# Shaping a nanobody against a plasmid stabilization protein

Picture a tyrosine on a helix, its aromatic ring set among aliphatic side chains and bordered by acidic ones. It marks our site on a plasmid stabilization protein from Bacteroidota. Every structure and binding change we discuss comes from computation, with nothing measured.

Here is the target: MTDNYRIIFHPLAEIEYLDSVSWYEDNRTGLGIQFIREIEKKLNIIETNPYLYPIKKQMFREAVIDVFPYVIVYKIYKRKKSITIYSVFHTSRNPALKYRR

And here is the starting nanobody: QVQLVESGGGLVQAGGSLRLSCAASGSNFSSRILGWYRQAPGKQRELVAAIDPDGRTFYADSVKGRFTLSRDNAKNTVYLQMNSLKPEDTAVYYCNVVTSSGYWGQGTQVTVSS

In silico complex, binder last:
Amino acid sequence: MTDNYRIIFHPLAEIEYLDSVSWYEDNRTGLGIQFIREIEKKLNIIETNPYLYPIKKQMFREAVIDVFPYVIVYKIYKRKKSITIYSVFHTSRNPALKYRR
Amino acid sequence: QVQLVESGGGLVQAGGSLRLSCAASGSNFSSRILGWYRQAPGKQRELVAAIDPDGRTFYADSVKGRFTLSRDNAKNTVYLQMNSLKPEDTAVYYCNVVTSSGYWGQGTQVTVSS
Repeated sequence: MTDNYRIIFHPLAEIEYLDSVSWYEDNRTGLGIQFIREIEKKLNIIETNPYLYPIKKQMFREAVIDVFPYVIVYKIYKRKKSITIYSVFHTSRNPALKYRR
Repeated sequence: QVQLVESGGGLVQAGGSLRLSCAASGSNFSSRILGWYRQAPGKQRELVAAIDPDGRTFYADSVKGRFTLSRDNAKNTVYLQMNSLKPEDTAVYYCNVVTSSGYWGQGTQVTVSS
């Protein structure tokens, strides 16, 4: 039987995501939707292959977004069958902020 | 949890209009970014429009200028007004919370005839 992992956003990660969508739309009309599409594409890969990306630090895994300078930071909770998204992180920011939750 | 039910689809001639509704139940409707997606047979589901908690709307290039997304927080409902419909808009339309995964409703069929 195939068990699906459920993606859950940490509340601060959801705020980061919304802020980034708005920021891209301010830069150019239509860029916000393109950003959402790229994030969802990566989340779908993570959902179907949670262990694909290696552990970087403190059990956090990182998935690089190809088109935008962002990294999705997540942890797998095997017993709960869930994946928590801890950050939608712009790669030009201080990297120490990736794991502060 | 937010539960979402789509309605308002139908058969319409090219150039016509339809209004889709997404009725939400549960908590936190007004705090979520909501999206309308569509899936044509044999194609991947695609996001076509989104609306944030402040009412700001975002549109894919393929629907910009033709589709208008709005929300009515008093009714816990999001509306997608679709104008100038084309046969290429034929699809099952779904609404969902943009940060959600794995939870898709039945959708509502939109069929645009030439």

Numbering runs sequentially along each chain, without an antibody scheme. That tyrosine is the target's Tyr17, and the binder's CDR3 lies against it. CDR1 and CDR2 meet the target's Leu18, while the framework reaches its Ile36, Arg37 and Glu40. We compare each design with the baseline, the best design so far.

## I33F

Our first substitution, I33F in CDR1, is predicted to boost binding. The isoleucine touches only the target's Leu18, whereas phenylalanine also reaches Val21 and Ile36. The ring probably covers this hydrophobic patch more fully, outweighing a lost contact between the binder's Pro53 and Leu18. This becomes the baseline.

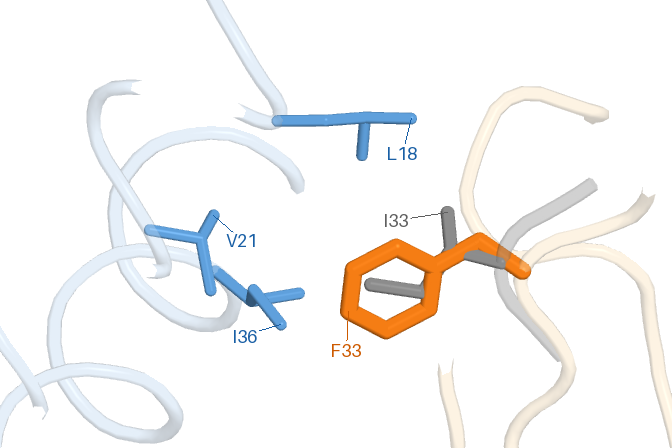
I33F beside Leu18, Val21 and Ile36, with the old side chain gray, the new one orange and target residues blue. These views use one predicted model apiece and draw its polar contacts as dashes; the text counts only contacts that most of the models share.

## F33N and Y59M

With F33N and, in CDR2, Y59M, the design scores far below the baseline. No reliable pose emerges, so we cannot read new contacts. The binder's Tyr59 only grazes the target, which makes a polar asparagine facing the hydrophobic patch the likelier cause, though neither substitution is tested alone.

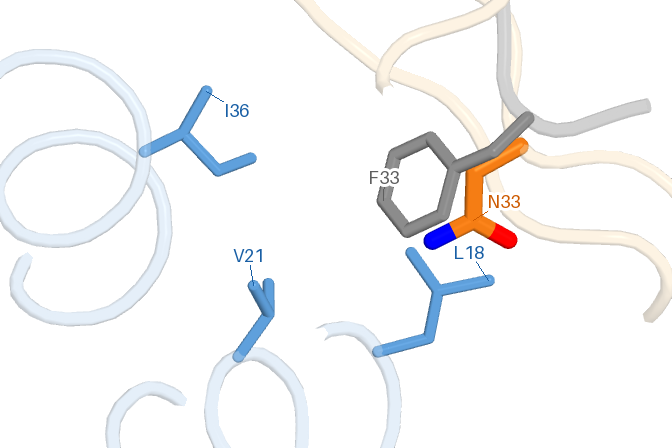
F33N with the target's Leu18, Val21 and Ile36.

## D54Y and V98I

Combine D54Y in CDR2 with V98I in CDR3, and the modelled interface improves. The aspartate has no stable partner, but tyrosine settles against the target's Leu18, and the binder's Pro53 regains its contact there. Isoleucine keeps valine's partners, the target's Tyr17 and Ile36, perhaps fitting more snugly. Either could be responsible, and we carry both forward.

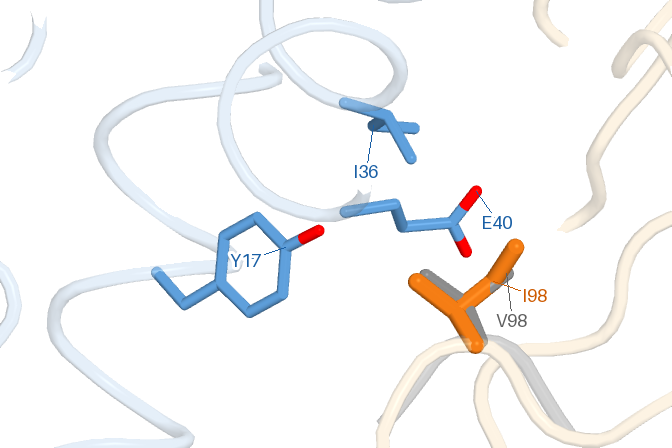
V98I with the target's Tyr17, Ile36 and Glu40.

## Y54F and Y59F

Removing two CDR2 hydroxyls through Y54F and Y59F is predicted to be harmless. Position 54 lets go of the target's Leu18, and position 59 still just brushes its Gly30 and Ile33. The binder's Ser101 also loses a hydrogen bond to the backbone of target Ile7. Neither hydroxyl appears essential, and the baseline stays.

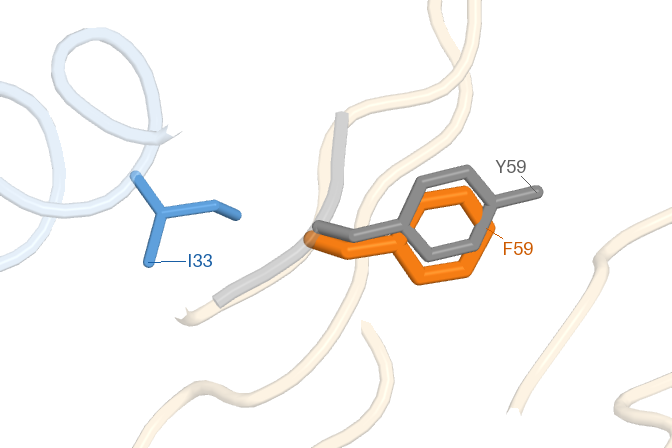
Y59F near the target's Ile33.

## D52I

D52I, also in CDR2, leaves predicted binding about level. Both side chains rest against the target's Leu18. Nearby, the binder's Phe33 trades Val21 for Tyr17, and its Arg56 picks up Ser22. A more hydrophobic residue here brings no clear gain, so we keep aspartate.

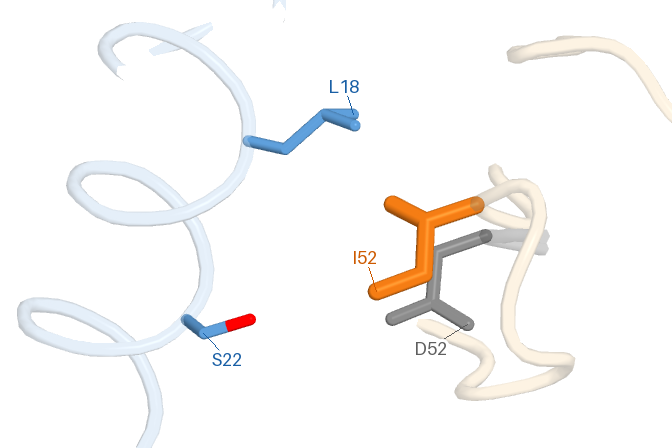
D52I with the target's Leu18 and Ser22.

## R56S

The CDR2 substitution R56S is predicted to bind far worse. Arginine lies along the target's Glu25 and forms a salt bridge with Asp26, while serine holds no lasting contact. This acidic end of the helix seems to call for both reach and positive charge.

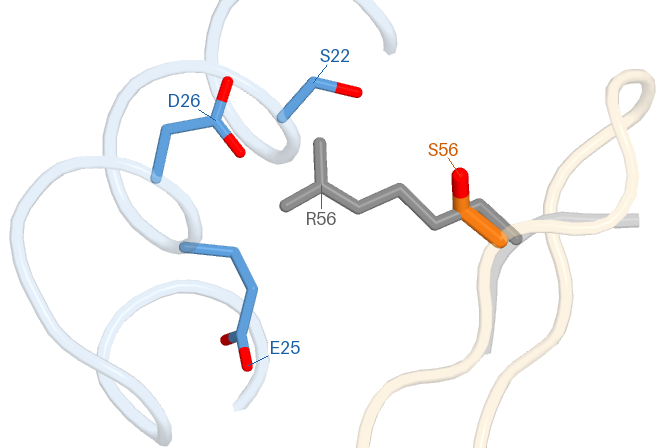
R56S with the target's Ser22, Glu25 and Asp26.

## R32N and T99Y

Pairing R32N in CDR1 with T99Y in CDR3 is predicted to diminish binding. Position 32 gives up a faint contact with the target's Glu14. Tyrosine retains threonine's partners, Phe9, Glu14 and Tyr17, and even adds a hydrogen bond to Glu14. The binder's Arg56 slips off Glu25, but the contacts do not clearly explain the decline.

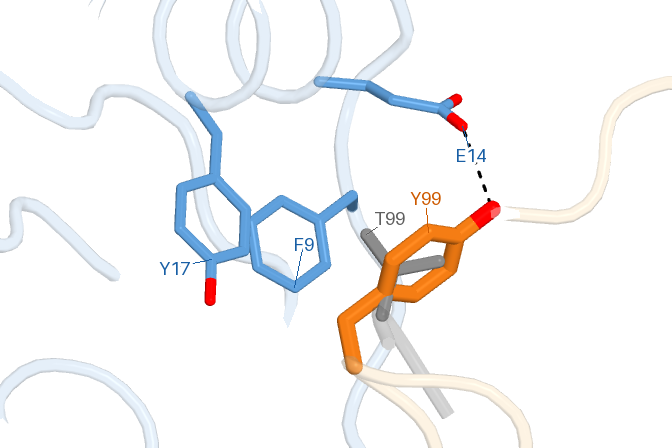
T99Y with the target's Phe9, Glu14 and Tyr17.

## S101G

With S101G in CDR3, the design scores about the same as the baseline. Serine touches the target's Ile7 and hydrogen-bonds to its backbone; glycine only skims Ile7 and Glu47. The hydroxyl apparently adds little in this setting. Serine stays.

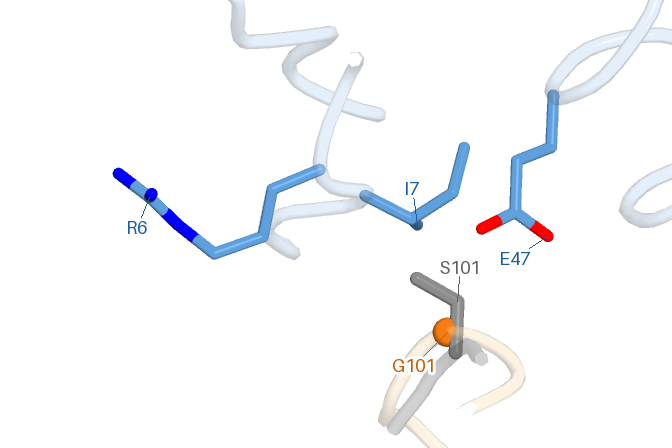
S101G with the target's Arg6, Ile7 and Glu47.

## D52L and R56N

Under D52L and R56N, the modelled interface deteriorates sharply. Leucine keeps aspartate's contact with the target's Leu18, but asparagine loses Glu25 and the Asp26 salt bridge, merely grazing Ser22. The binder's Ser101 also drops its bond to Ile7. Our earlier single substitutions at these positions point toward the missing arginine as the main cause.

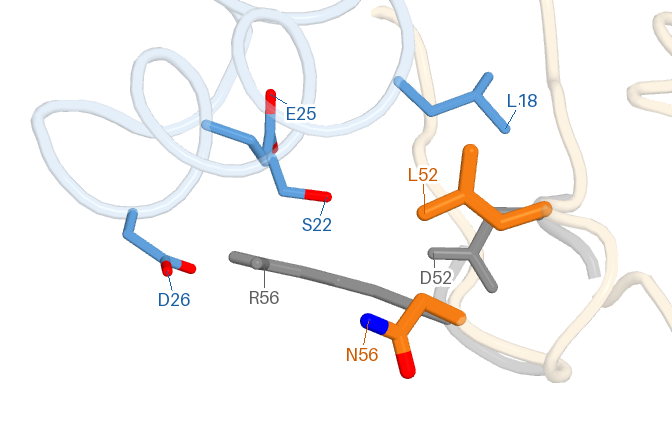
D52L and R56N with the target's Leu18, Ser22, Glu25 and Asp26.

## F58W

F58W in CDR2 is predicted to be very harmful. Tryptophan meets the same target residues as phenylalanine, Val21, Glu25 and Ile33, so look at its neighbors. The binder's Arg56 gains a hydrogen bond to Ser22 but loses Glu25 and Asp26, and its Lys64 leaves Thr29. The larger ring may be crowding the arginine out of position.

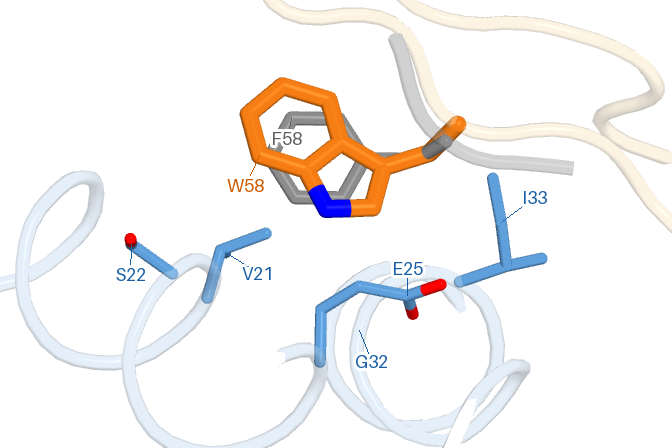
F58W with the target's Val21, Ser22, Glu25, Gly32 and Ile33.

## F33I and I98G

Take F33I together with I98G, and the design is predicted to bind much worse. Isoleucine touches the target's Tyr17, Leu18 and Ile36 but misses Val21. Glycine abandons Tyr17 and Ile36, barely reaching Glu40. The whole binder shifts, and although its Thr99 finds Leu43, the framework links from Tyr37 to target Glu40 and from Glu46 to target Arg37 disappear. Shrinking both side chains plausibly hollows out the hydrophobic core.

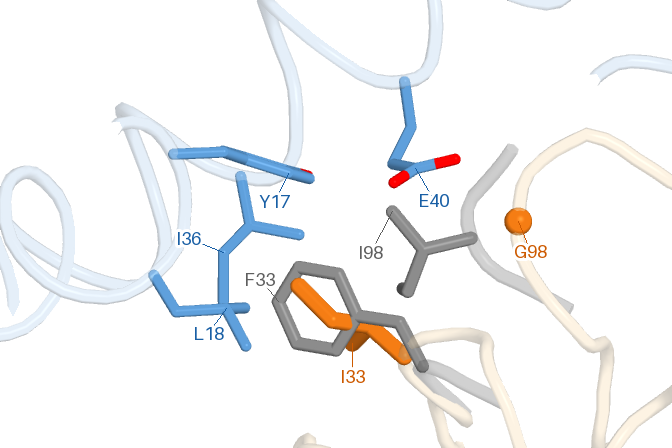
F33I and I98G, with the old binder laid onto the new pose, beside the target's Tyr17, Leu18, Ile36 and Glu40.

## Y54R and S100G

Y54R, joined by S100G in CDR3, scores above the baseline. Arginine preserves tyrosine's contact with the target's Leu18 and adds a salt bridge to Asp19. Glycine lightly touches Ile7 and Phe9, where serine has no steady partner, and the binder's Ser101 gains a backbone-to-backbone hydrogen bond with Ile7. Charge pairing and a more flexible loop may both contribute. Both substitutions enter the baseline.

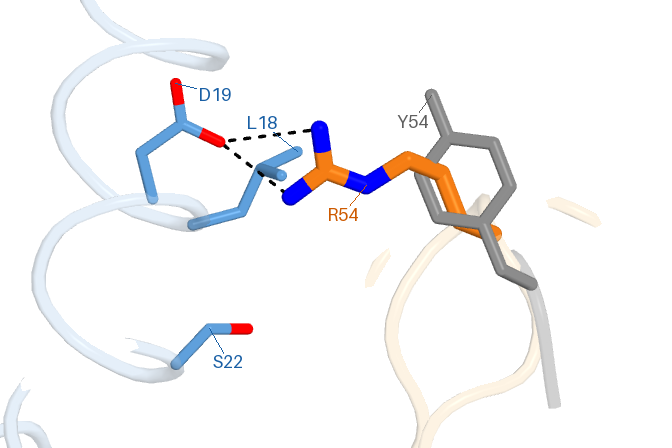
Y54R with the target's Leu18, Asp19 and Ser22.

## F58Y and G100F

Together, F58Y and G100F are predicted to be harmful. Tyrosine keeps the target's Val21, Glu25 and Ile33 but loses Ser22, which gains a hydrogen bond from the binder's Arg56. The new phenylalanine reaches Ile7, Leu43, Asn44 and Glu47. Yet the binder's Thr99 loses Tyr17 and its bond to Glu14, and Ser101 no longer rests against Arg6. New contacts may come at the expense of the loop's fit.

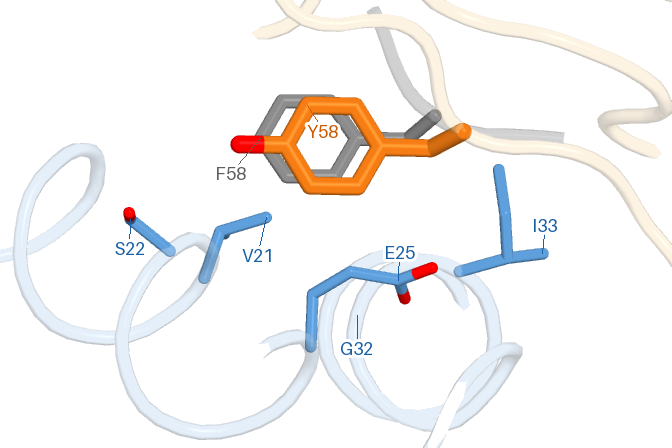
F58Y with the target's Val21, Ser22, Glu25, Gly32 and Ile33.

## S101V

The modelled interface deteriorates with S101V. In this baseline, serine hydrogen-bonds to the target's Arg6, Ile7 and Glu47, partly through backbone atoms. Valine offers only packing against Ile7, Leu43 and Glu47. Farther away, the binder's Arg54 loses Leu18 and Asp19, and Phe58 loses Ser22. Since glycine is tolerated on the earlier baseline, branched bulk may matter as much as the missing hydroxyl.

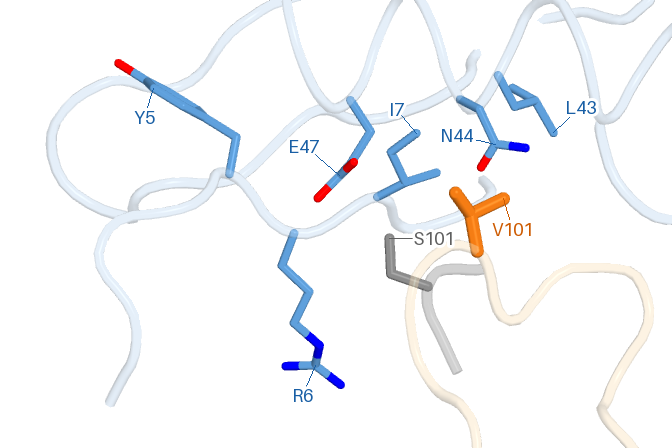
S101V with the target's Tyr5, Arg6, Ile7, Leu43, Asn44 and Glu47.

## Y59T and T99S

Y59T with T99S is predicted to bind worse. Position 59 remains at the fringe, near the target's Gly30 and Ile33. Serine at 99 keeps Phe9 and the Glu14 hydrogen bond but no longer touches Tyr17. Threonine's methyl group may supply that packing, though we cannot separate the two substitutions.

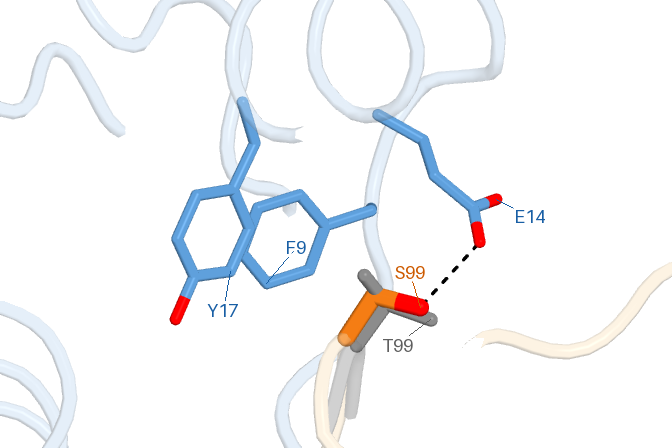
T99S with the target's Phe9, Glu14 and Tyr17.

## T99R and S101Y

With T99R and S101Y, the design falls far below the baseline in predicted binding. Arginine touches only the target's Phe9, losing Tyr17 and even the oppositely charged Glu14. Tyrosine leans on Ile7 and Glu47 without any of serine's hydrogen bonds, and the binder's Arg54 leaves Leu18. The loop seems unable to seat this much bulk.

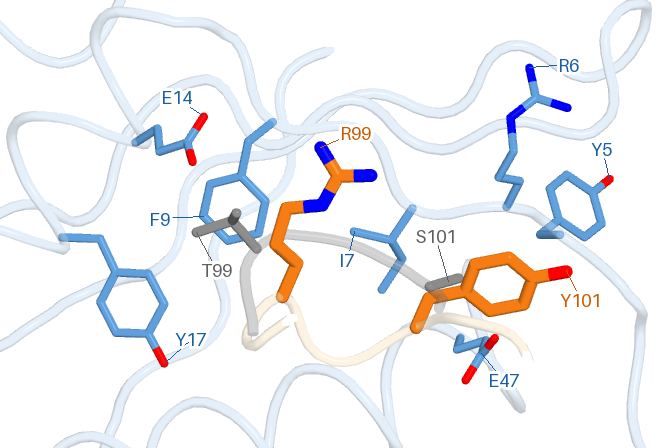
T99R and S101Y with the target's Tyr5, Arg6, Ile7, Phe9, Glu14, Tyr17 and Glu47.

## T99G and G100S

T99G and G100S are predicted to diminish binding greatly. Glycine at 99 exchanges the target's Phe9, Glu14 and Tyr17 for a backbone hydrogen bond to Glu40, and serine at 100 finds no steady partner. The binder's Ser101 loses its packing against Arg6 and its backbone pairing with Ile7, while Arg54 leaves Leu18. The loop probably loses both an anchor and its favored shape.

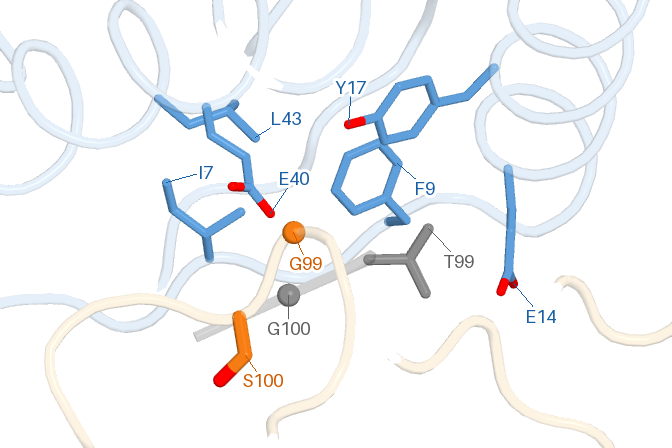
T99G and G100S with the target's Ile7, Phe9, Glu14, Tyr17, Glu40 and Leu43.

## What this target wants

The best design overall carries I33F, D54R, V98I and S100G. It is predicted to bind far better than the start, with a confidently modelled interface.

Here is its sequence: QVQLVESGGGLVQAGGSLRLSCAASGSNFSSRFLGWYRQAPGKQRELVAAIDPRGRTFYADSVKGRFTLSRDNAKNTVYLQMNSLKPEDTAVYYCNVITGSGYWGQGTQVTVSS

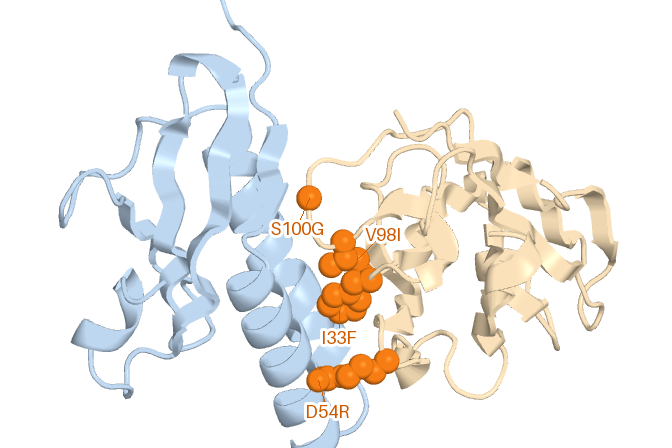
The whole final complex, with the target pale blue, the binder pale orange and side chains that differ from the start as orange spheres.

So what do the predictions favor? First, a filled hydrophobic center, with the binder's Phe33, Phe58 and Ile98 covering the target's Tyr17, Leu18, Val21, Ile33 and Ile36. Second, long, positive side chains at the acidic rim: binder Arg56 for Asp26 and, on less direct evidence, Arg54 for Asp19.

Third, they favor a compact CDR3, with threonine at 99 against the target's Phe9, Glu14 and Tyr17, then glycine and serine to bring the loop alongside its Arg6 and Ile7. The binder's framework residues Tyr37, Glu46 and Leu47 support the interface, though no substitution tests them.

The predictions discourage small or polar residues in the center, short neutral ones at binder position 56, tryptophan at 58, and added bulk from 99 to 101.